Researcher: The target is bacterial DNA-damage-inducible protein I, or one domain of it, and the binder is an antibody Fv.

Target sequence: MRLEIIIDKKHQVPTSTMEALRQELLKQLGEKFPDLHVRVAPGSAMALTVSRASKEDKELAEAMVQEVWENADSWMPESVAS

Starting design: VH: QVQLQESGPGLVKPSETLSLTCTVSGFSIRKYRWHWVRQAPGKGLEWLGVINSAGMALYNTPFTSRLTISVDTSKNQFSLKLSSVTAADTAVYYCARGHDRPIDHWGQGTLVTVSS VL: EIVLTQSPDFQSVTPKEKVTITCRASQSVRDYLHWYQQKPDQSPKLLIKHATELASGIPSRFSGSGSGTDFTLTINSLEAEDAATYYCQQAKLFPYTFGQGTKLEIK

Predicted starting complex, target first:
Amino acid sequence: MRLEIIIDKKHQVPTSTMEALRQELLKQLGEKFPDLHVRVAPGSAMALTVSRASKEDKELAEAMVQEVWENADSWMPESVAS
Amino acid sequence: QVQLQESGPGLVKPSETLSLTCTVSGFSIRKYRWHWVRQAPGKGLEWLGVINSAGMALYNTPFTSRLTISVDTSKNQFSLKLSSVTAADTAVYYCARGHDRPIDHWGQGTLVTVSS
Amino acid sequence: EIVLTQSPDFQSVTPKEKVTITCRASQSVRDYLHWYQQKPDQSPKLLIKHATELASGIPSRFSGSGSGTDFTLTINSLEAEDAATYYCQQAKLFPYTFGQGTKLEIK
Repeated sequence: MRLEIIIDKKHQVPTSTMEALRQELLKQLGEKFPDLHVRVAPGSAMALTVSRASKEDKELAEAMVQEVWENADSWMPESVAS
Repeated sequence: QVQLQESGPGLVKPSETLSLTCTVSGFSIRKYRWHWVRQAPGKGLEWLGVINSAGMALYNTPFTSRLTISVDTSKNQFSLKLSSVTAADTAVYYCARGHDRPIDHWGQGTLVTVSS
Repeated sequence: EIVLTQSPDFQSVTPKEKVTITCRASQSVRDYLHWYQQKPDQSPKLLIKHATELASGIPSRFSGSGSGTDFTLTINSLEAEDAATYYCQQAKLFPYTFGQGTKLEIK
């Protein structure tokens, strides 16, 4: 399974926060999907792409990614905004 | 008590940028999720987008190119900018707090009219 | 996008009646379905969270049921103050979406 998350550049999310998201996704999803590869990168719009997965695994992974996103106060670095 | 208050111009010209600020009191903006929802006169609710505590915003599909949601933690505020507005963007705009997925607190709303 | 379809669009009701409003999702939203009440010229207010849980301060005459794709909001013994528009909302997947609304009026 491969996850690709594009963060819209206009939000100016720090590289440290994008790396924290990548590590949290590996932590939360890695046992269920042991061959998981995660890419988090800036781009022109927010996007989530799940590839190399069955329909069922894609749906599960999408739900797990959203849960990680919802709980950002538990994993994000302190100084995202001043 | 948690209170949310929208502020900004009530009249915006076509092609210009609609800009609103939500001031949050009673809770830190560094927690929860923060939504913008609008309602055109006589119409239903339309979800515009949300921002999490990491500053990552997600937008409804029609708005991905025109909408920016941002947070200012020093002022305990979050904001909306909607570019290239038309009369179709005339609506009451609500800021709101998300907690455990549902939207549990709503601002009073502010009417924004797009008119020449 | 997950489309939510409410039924009916409008209902004229008598006080003390039982009122049922339905919401159907175009795909499963599990229990990530929430209900809101909006009285005329007011902001929406959360009524039911996670399909069945009464929000804080909401009278016990309101209840929610269902899971997956078919959901129901019930008002047992309608009161005059319950005249409002009711919206279901899914929060399973982005973009979050609302149903088109159900307007209740008192006869």

Where do they meet?

Modeller: At a mostly helical site around target Q66, W69 and E70. All structures and outcomes here are computed, not measured. Numbering is sequential along each chain, and binder residues carry VH or VL.

Researcher: Would the VH Y59L variant be preferred over the starting design, our first reference?

Modeller: No, neither is predicted to bind better. The CDR-H2 tyrosine rests against target K10 and H11 and hydrogen-bonds to H11, whereas leucine only grazes K10. Those contacts appear dispensable. The reference stays.

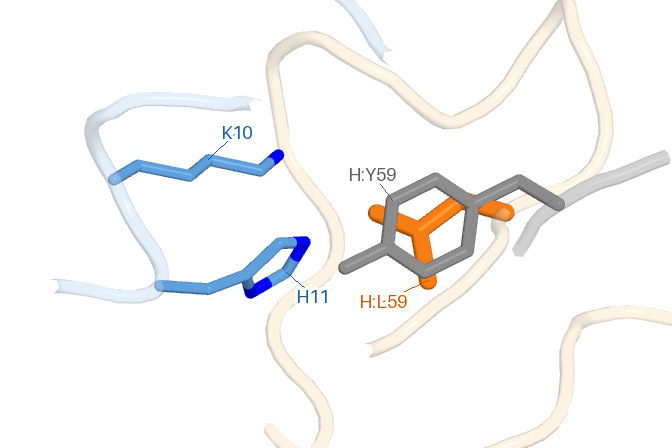
VH Y59L near target K10 and H11, with the old side chain gray, the new one orange and target residues blue. In every panel, a dashed line is a polar contact in that particular model; some don't hold up in repeat predictions, and the text doesn't count them.

Researcher: What consequence do VH S53F, M56W and L58F have together?

Modeller: Predicted binding weakens, so they are dropped. In CDR-H2, VH F53 trades a hydrogen bond to target D73's backbone for contact with M76. VH W56 loses target I7 and V13, and VH F58 loses target M46. The pose shifts, and VH N52 loses its hydrogen bond to target W69. The added bulk may crowd the site, but no substitution can be singled out.

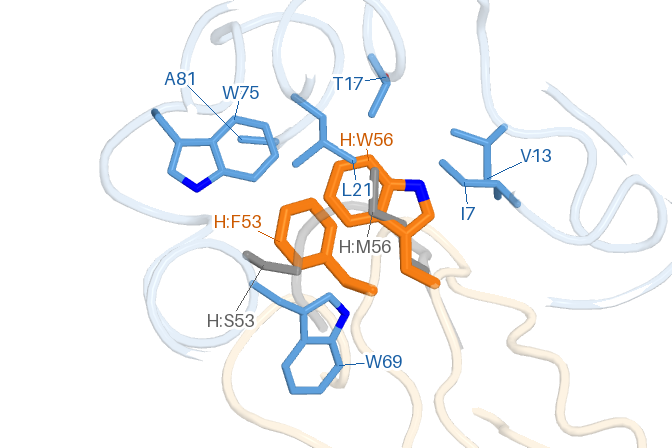
VH M56W and S53F, with target residues including I7, V13, L21 and W69.

Researcher: Quick check on VH A57W: gain, loss or wash?

Modeller: A predicted loss. Alanine touches target H11, and tryptophan adds a hydrogen bond there and reaches D8. However, VH M56 and Y59 lose packing nearby, which may outweigh the additions. Alanine stays.

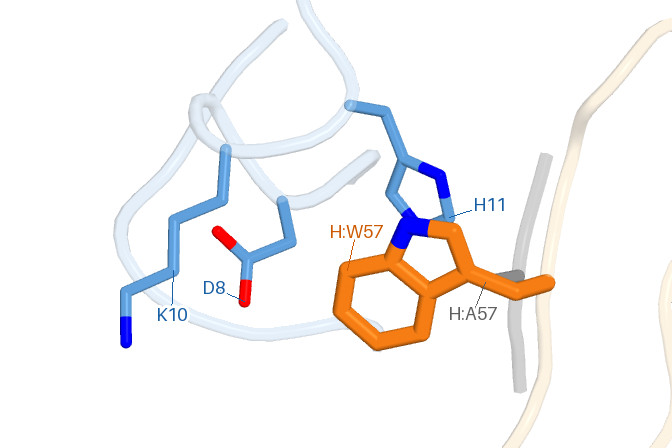
VH A57W with target D8, K10 and H11.

Researcher: Is VH M56Y tighter or looser than the reference?

Modeller: Far looser, as modelled. Methionine nestles among target I7, V13, L21 and W69. The variant cannot be placed reliably, but a rigid, hydroxyl-bearing ring plausibly fits this hydrophobic patch less well than flexible methionine, which stays.

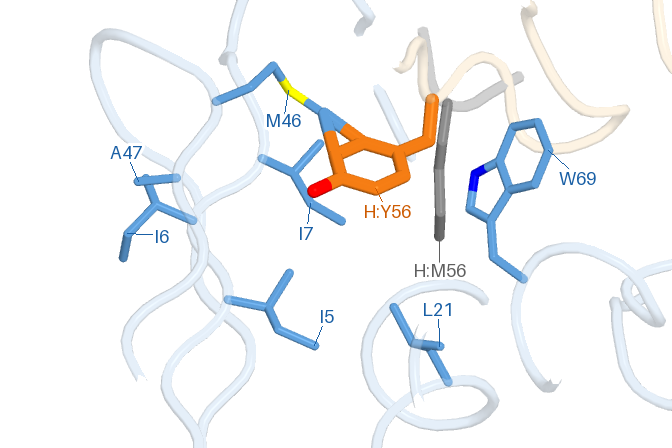
VH M56Y with target residues including I7, L21, M46 and W69.

Researcher: Is binding better after VH N52D?

Modeller: No, it is predicted to be far worse. This CDR-H2 asparagine hydrogen-bonds to target W69's backbone and lies against W69 and A72. The variant's pose is uncertain. Aspartate lacks the amide donor and brings negative charge to an acidic surface, and either could matter. Asparagine stays.

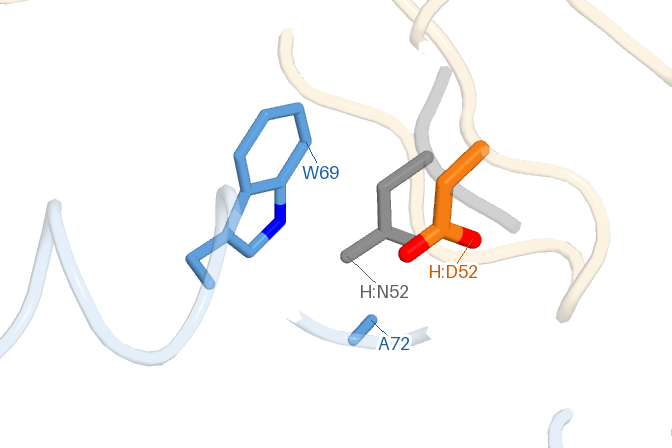
VH N52D laid onto the reference pose, with target W69 and A72.

Researcher: VL F94H would impair recognition. True?

Modeller: Not true; predicted recognition holds steady. Both rings at this CDR-L3 position lie against target Q66 and W69, so histidine seems an adequate stand-in. The reference is unchanged.

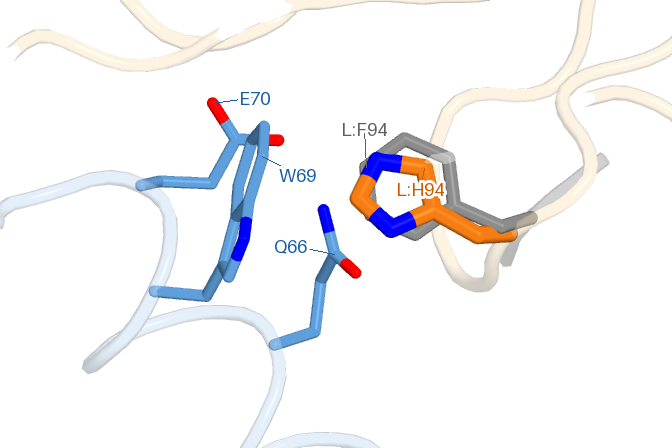
VL F94H with target Q66, W69 and E70.

Researcher: Would a variant with VH R30W, R33Y and N52V be preferred?

Modeller: No, the reference is expected to bind far better, and stays. In CDR-H1, VH R30 only brushes target D73, but VH R33 contacts target W69 and forms a salt bridge with E70. Removing that charge and the VH N52 amide could both hurt, though the variant has no dependable pose and the effects cannot be separated.

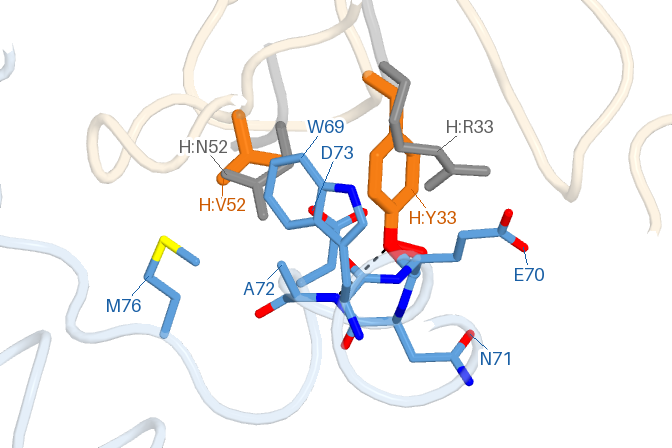
VH R33Y and N52V, with target residues including W69, E70, A72 and D73.

Researcher: What do VH N52Q, M56V and A57Q do to binding?

Modeller: Computed binding becomes much weaker, with no trustworthy pose, so none is kept. Glutamine lengthens the amide that bonds to target W69, valine shortens the reach into the hydrophobic patch, and VH Q57 adds bulk beside target H11. Any could contribute.

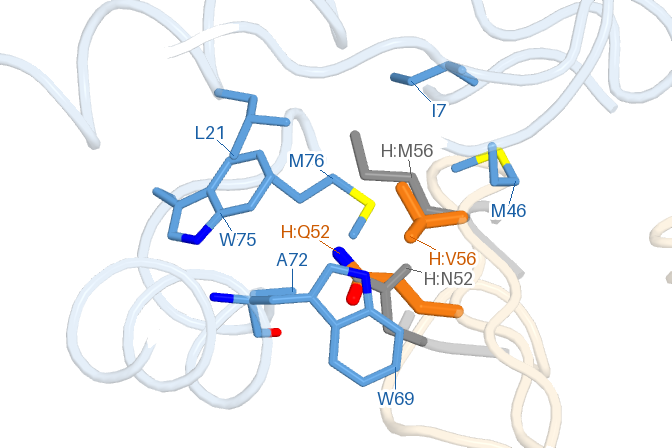
VH M56V and N52Q, with target residues including I7, L21, W69 and A72.

Researcher: VH L58I with VL A91S and K92R: gain, loss or wash?

Modeller: A predicted gain, and all three enter the reference. VH I58 keeps target W69 but loses M46. In CDR-L3, VL S91 still skims target Q66, and VL R92 keeps the backbone hydrogen bond to it. Neighbouring VL L93 now meets target A63, which may help, but this trial cannot credit any one substitution.

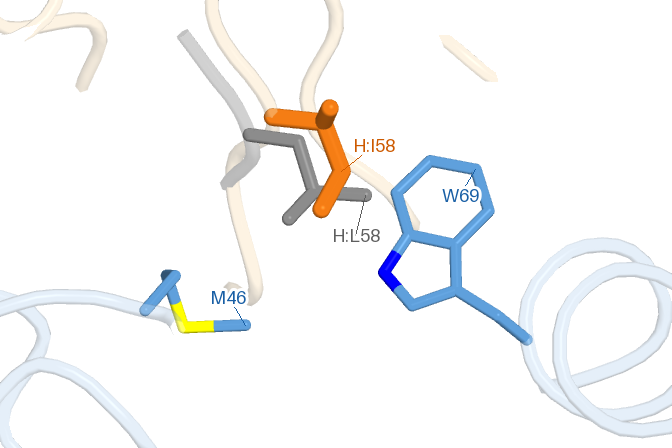
VH L58I with target M46 and W69.

Researcher: Against that reference, is VL F94S tighter or looser?

Modeller: Tighter in the prediction, and it is carried forward. Phenylalanine lies against target Q66 and W69 and makes a backbone hydrogen bond to Q66; serine scarcely reaches Q66. Elsewhere, VL Y32 gains a hydrogen bond to target E67, and VH S53 meets target M76. VH R101 settles against target E67 while losing its E70 salt bridge. A smaller residue may let the surrounding loops seat better.

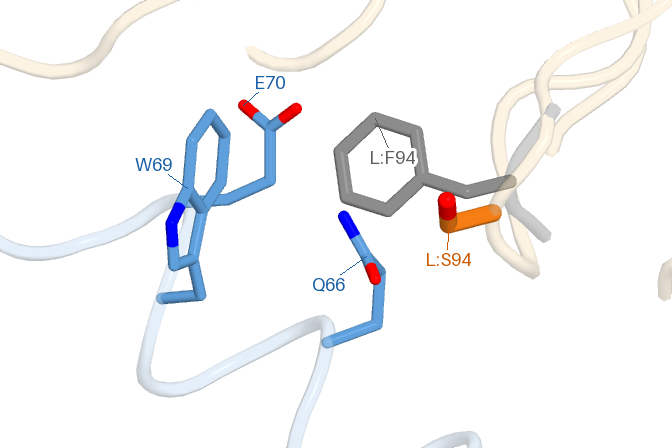
VL F94S with target Q66, W69 and E70.

Researcher: Is binding better after VH G55L, or not?

Modeller: Better, as modelled, so leucine joins the reference. Like glycine, it only grazes target H11 and V13, suggesting an indirect effect on CDR-H2's shape. Backbone hydrogen bonds appear from VH M56 to target W69 and from framework VH I69 to target H11, while VH A57 and Y59 lose contacts around target K10 and H11.

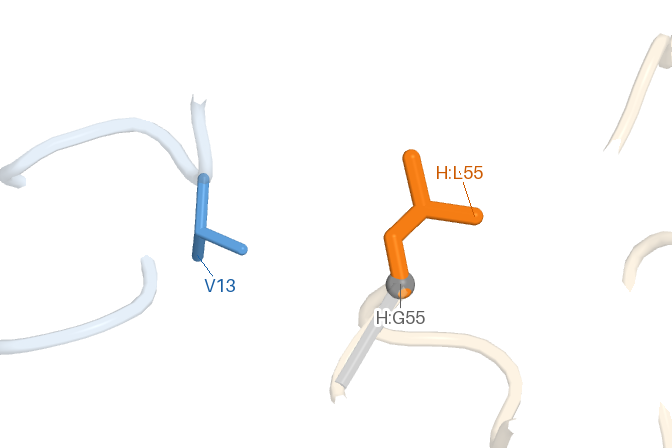
VH G55L with target V13.

Researcher: VH K31R would impair recognition. True?

Modeller: Not true; recognition is predicted to stay about the same. Both side chains at this CDR-H1 position are positive and hardly touch target D73. Lysine stays.

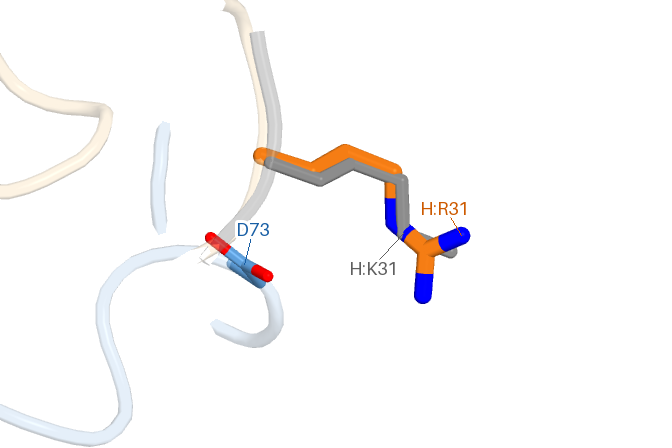
VH K31R with target D73.

Researcher: Would the reversal VL S94F be preferred?

Modeller: No, the reference is predicted to bind better, so serine stays. Phenylalanine recovers its contacts with target Q66 and W69, but VH R33 loses packing against target E70. The VH R101 packing and VL Y32 hydrogen bond at target E67 also go. Again, the ring seems to cost its neighbours more than it contributes.

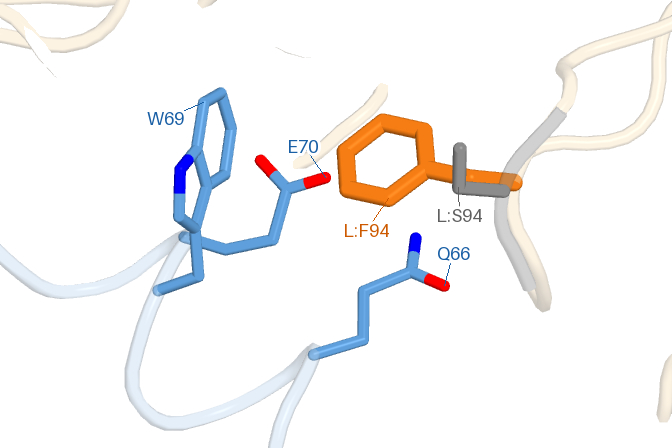
VL S94F with target Q66, W69 and E70.

Researcher: What consequence does VH N52F have?

Modeller: Predicted binding becomes far weaker, so it is rejected. Phenylalanine touches target W69 and E70 but loses asparagine's hydrogen bond and its contact with target A72. The pose shifts: VH L55 and M56 gain contacts, but VH R33 and V50 leave target W69, and VH Y32 loses its backbone bond to target D73. This position appears to need a compact hydrogen-bond donor.

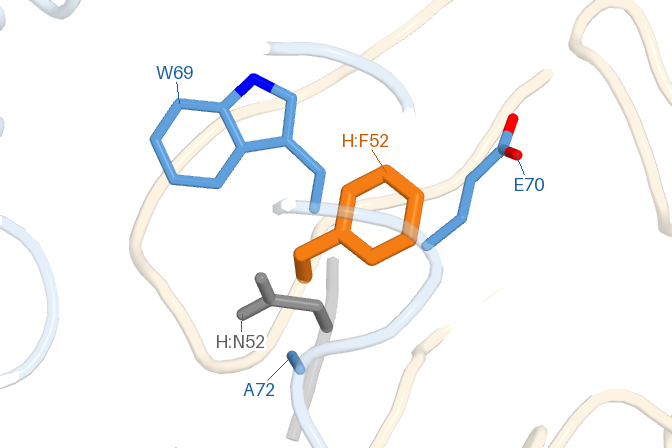
VH N52F with target W69, E70 and A72.

Researcher: VH L55F and R101H with VL R92F: gain, loss or wash?

Modeller: A large predicted loss, and none is kept. VH F55 remains peripheral, and VL F92 touches target A63 as arginine does in the reference. In CDR-H3, VH H101 still meets target E70 but replaces the E67 salt bridge with a hydrogen bond. VH M56 loses its backbone bond to target W69, although VH A57 and Y59 regain target H11. Removing positive charge near an acidic helix is a plausible cause, but the trial does not isolate it.

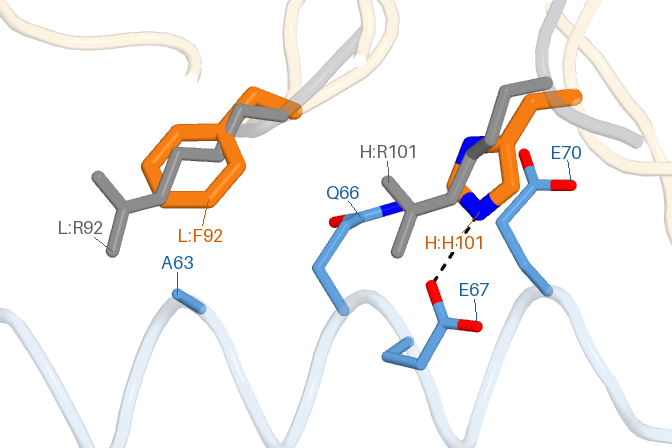
VH R101H and VL R92F with target A63, Q66, E67 and E70.

Researcher: Is VH R30S tighter or looser?

Modeller: Neither; predicted affinity roughly matches the reference, which stays. Arginine and serine both merely skirt target D73, so this charge seems to contribute little.

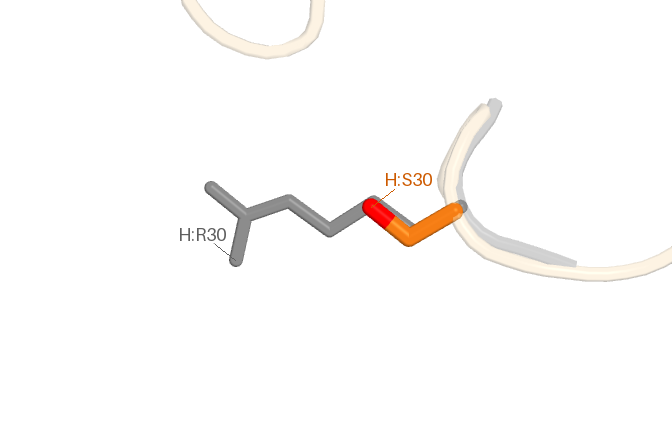
VH R30S, with no target residue close enough to be drawn.

Researcher: Which design is best overall?

Modeller: The one carrying VH G55L and L58I with VL A91S, K92R and F94S. It is predicted to bind far better than the start, with a confidently modelled interface.

Its sequence: VH: QVQLQESGPGLVKPSETLSLTCTVSGFSIRKYRWHWVRQAPGKGLEWLGVINSALMAIYNTPFTSRLTISVDTSKNQFSLKLSSVTAADTAVYYCARGHDRPIDHWGQGTLVTVSS VL: EIVLTQSPDFQSVTPKEKVTITCRASQSVRDYLHWYQQKPDQSPKLLIKHATELASGIPSRFSGSGSGTDFTLTINSLEAEDAATYYCQQSRLSPYTFGQGTKLEIK

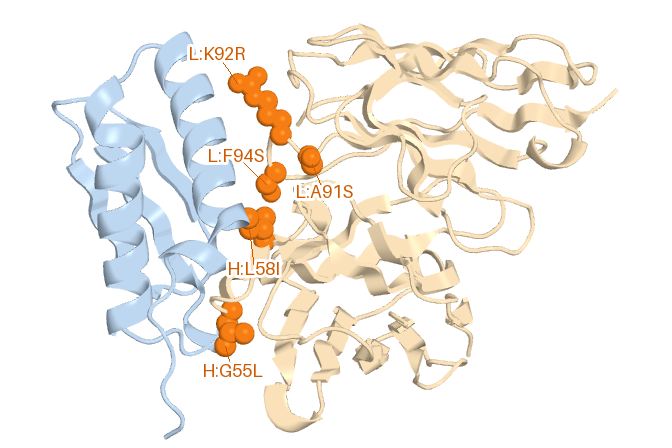
The final complex, with the target pale blue, the binder pale orange and side chains that differ from the start as orange spheres.

Researcher: What does this target want from a binder?

Modeller: The predictions favor a close fit around target W69: a short, neutral amide at VH N52, a flexible hydrophobic chain at VH M56 reaching target I7, L21 and W75, and aliphatic support from VH V50 and I58. They also favor positive VH R33 and R101 facing target E67, E70 and D73, though those arginines are only replaced in combined trials. VL Y32 and Y96 add hydrogen bonds along the same helix.

Small serine at VL 94 and leucine at VH 55 are favored, apparently for the contacts they allow elsewhere, while VH 30, 31 and 59 tolerate the substitutions tried. The predictions argue against replacing VH N52, putting large aromatics at VH 56 or 57, or restoring phenylalanine at VL 94.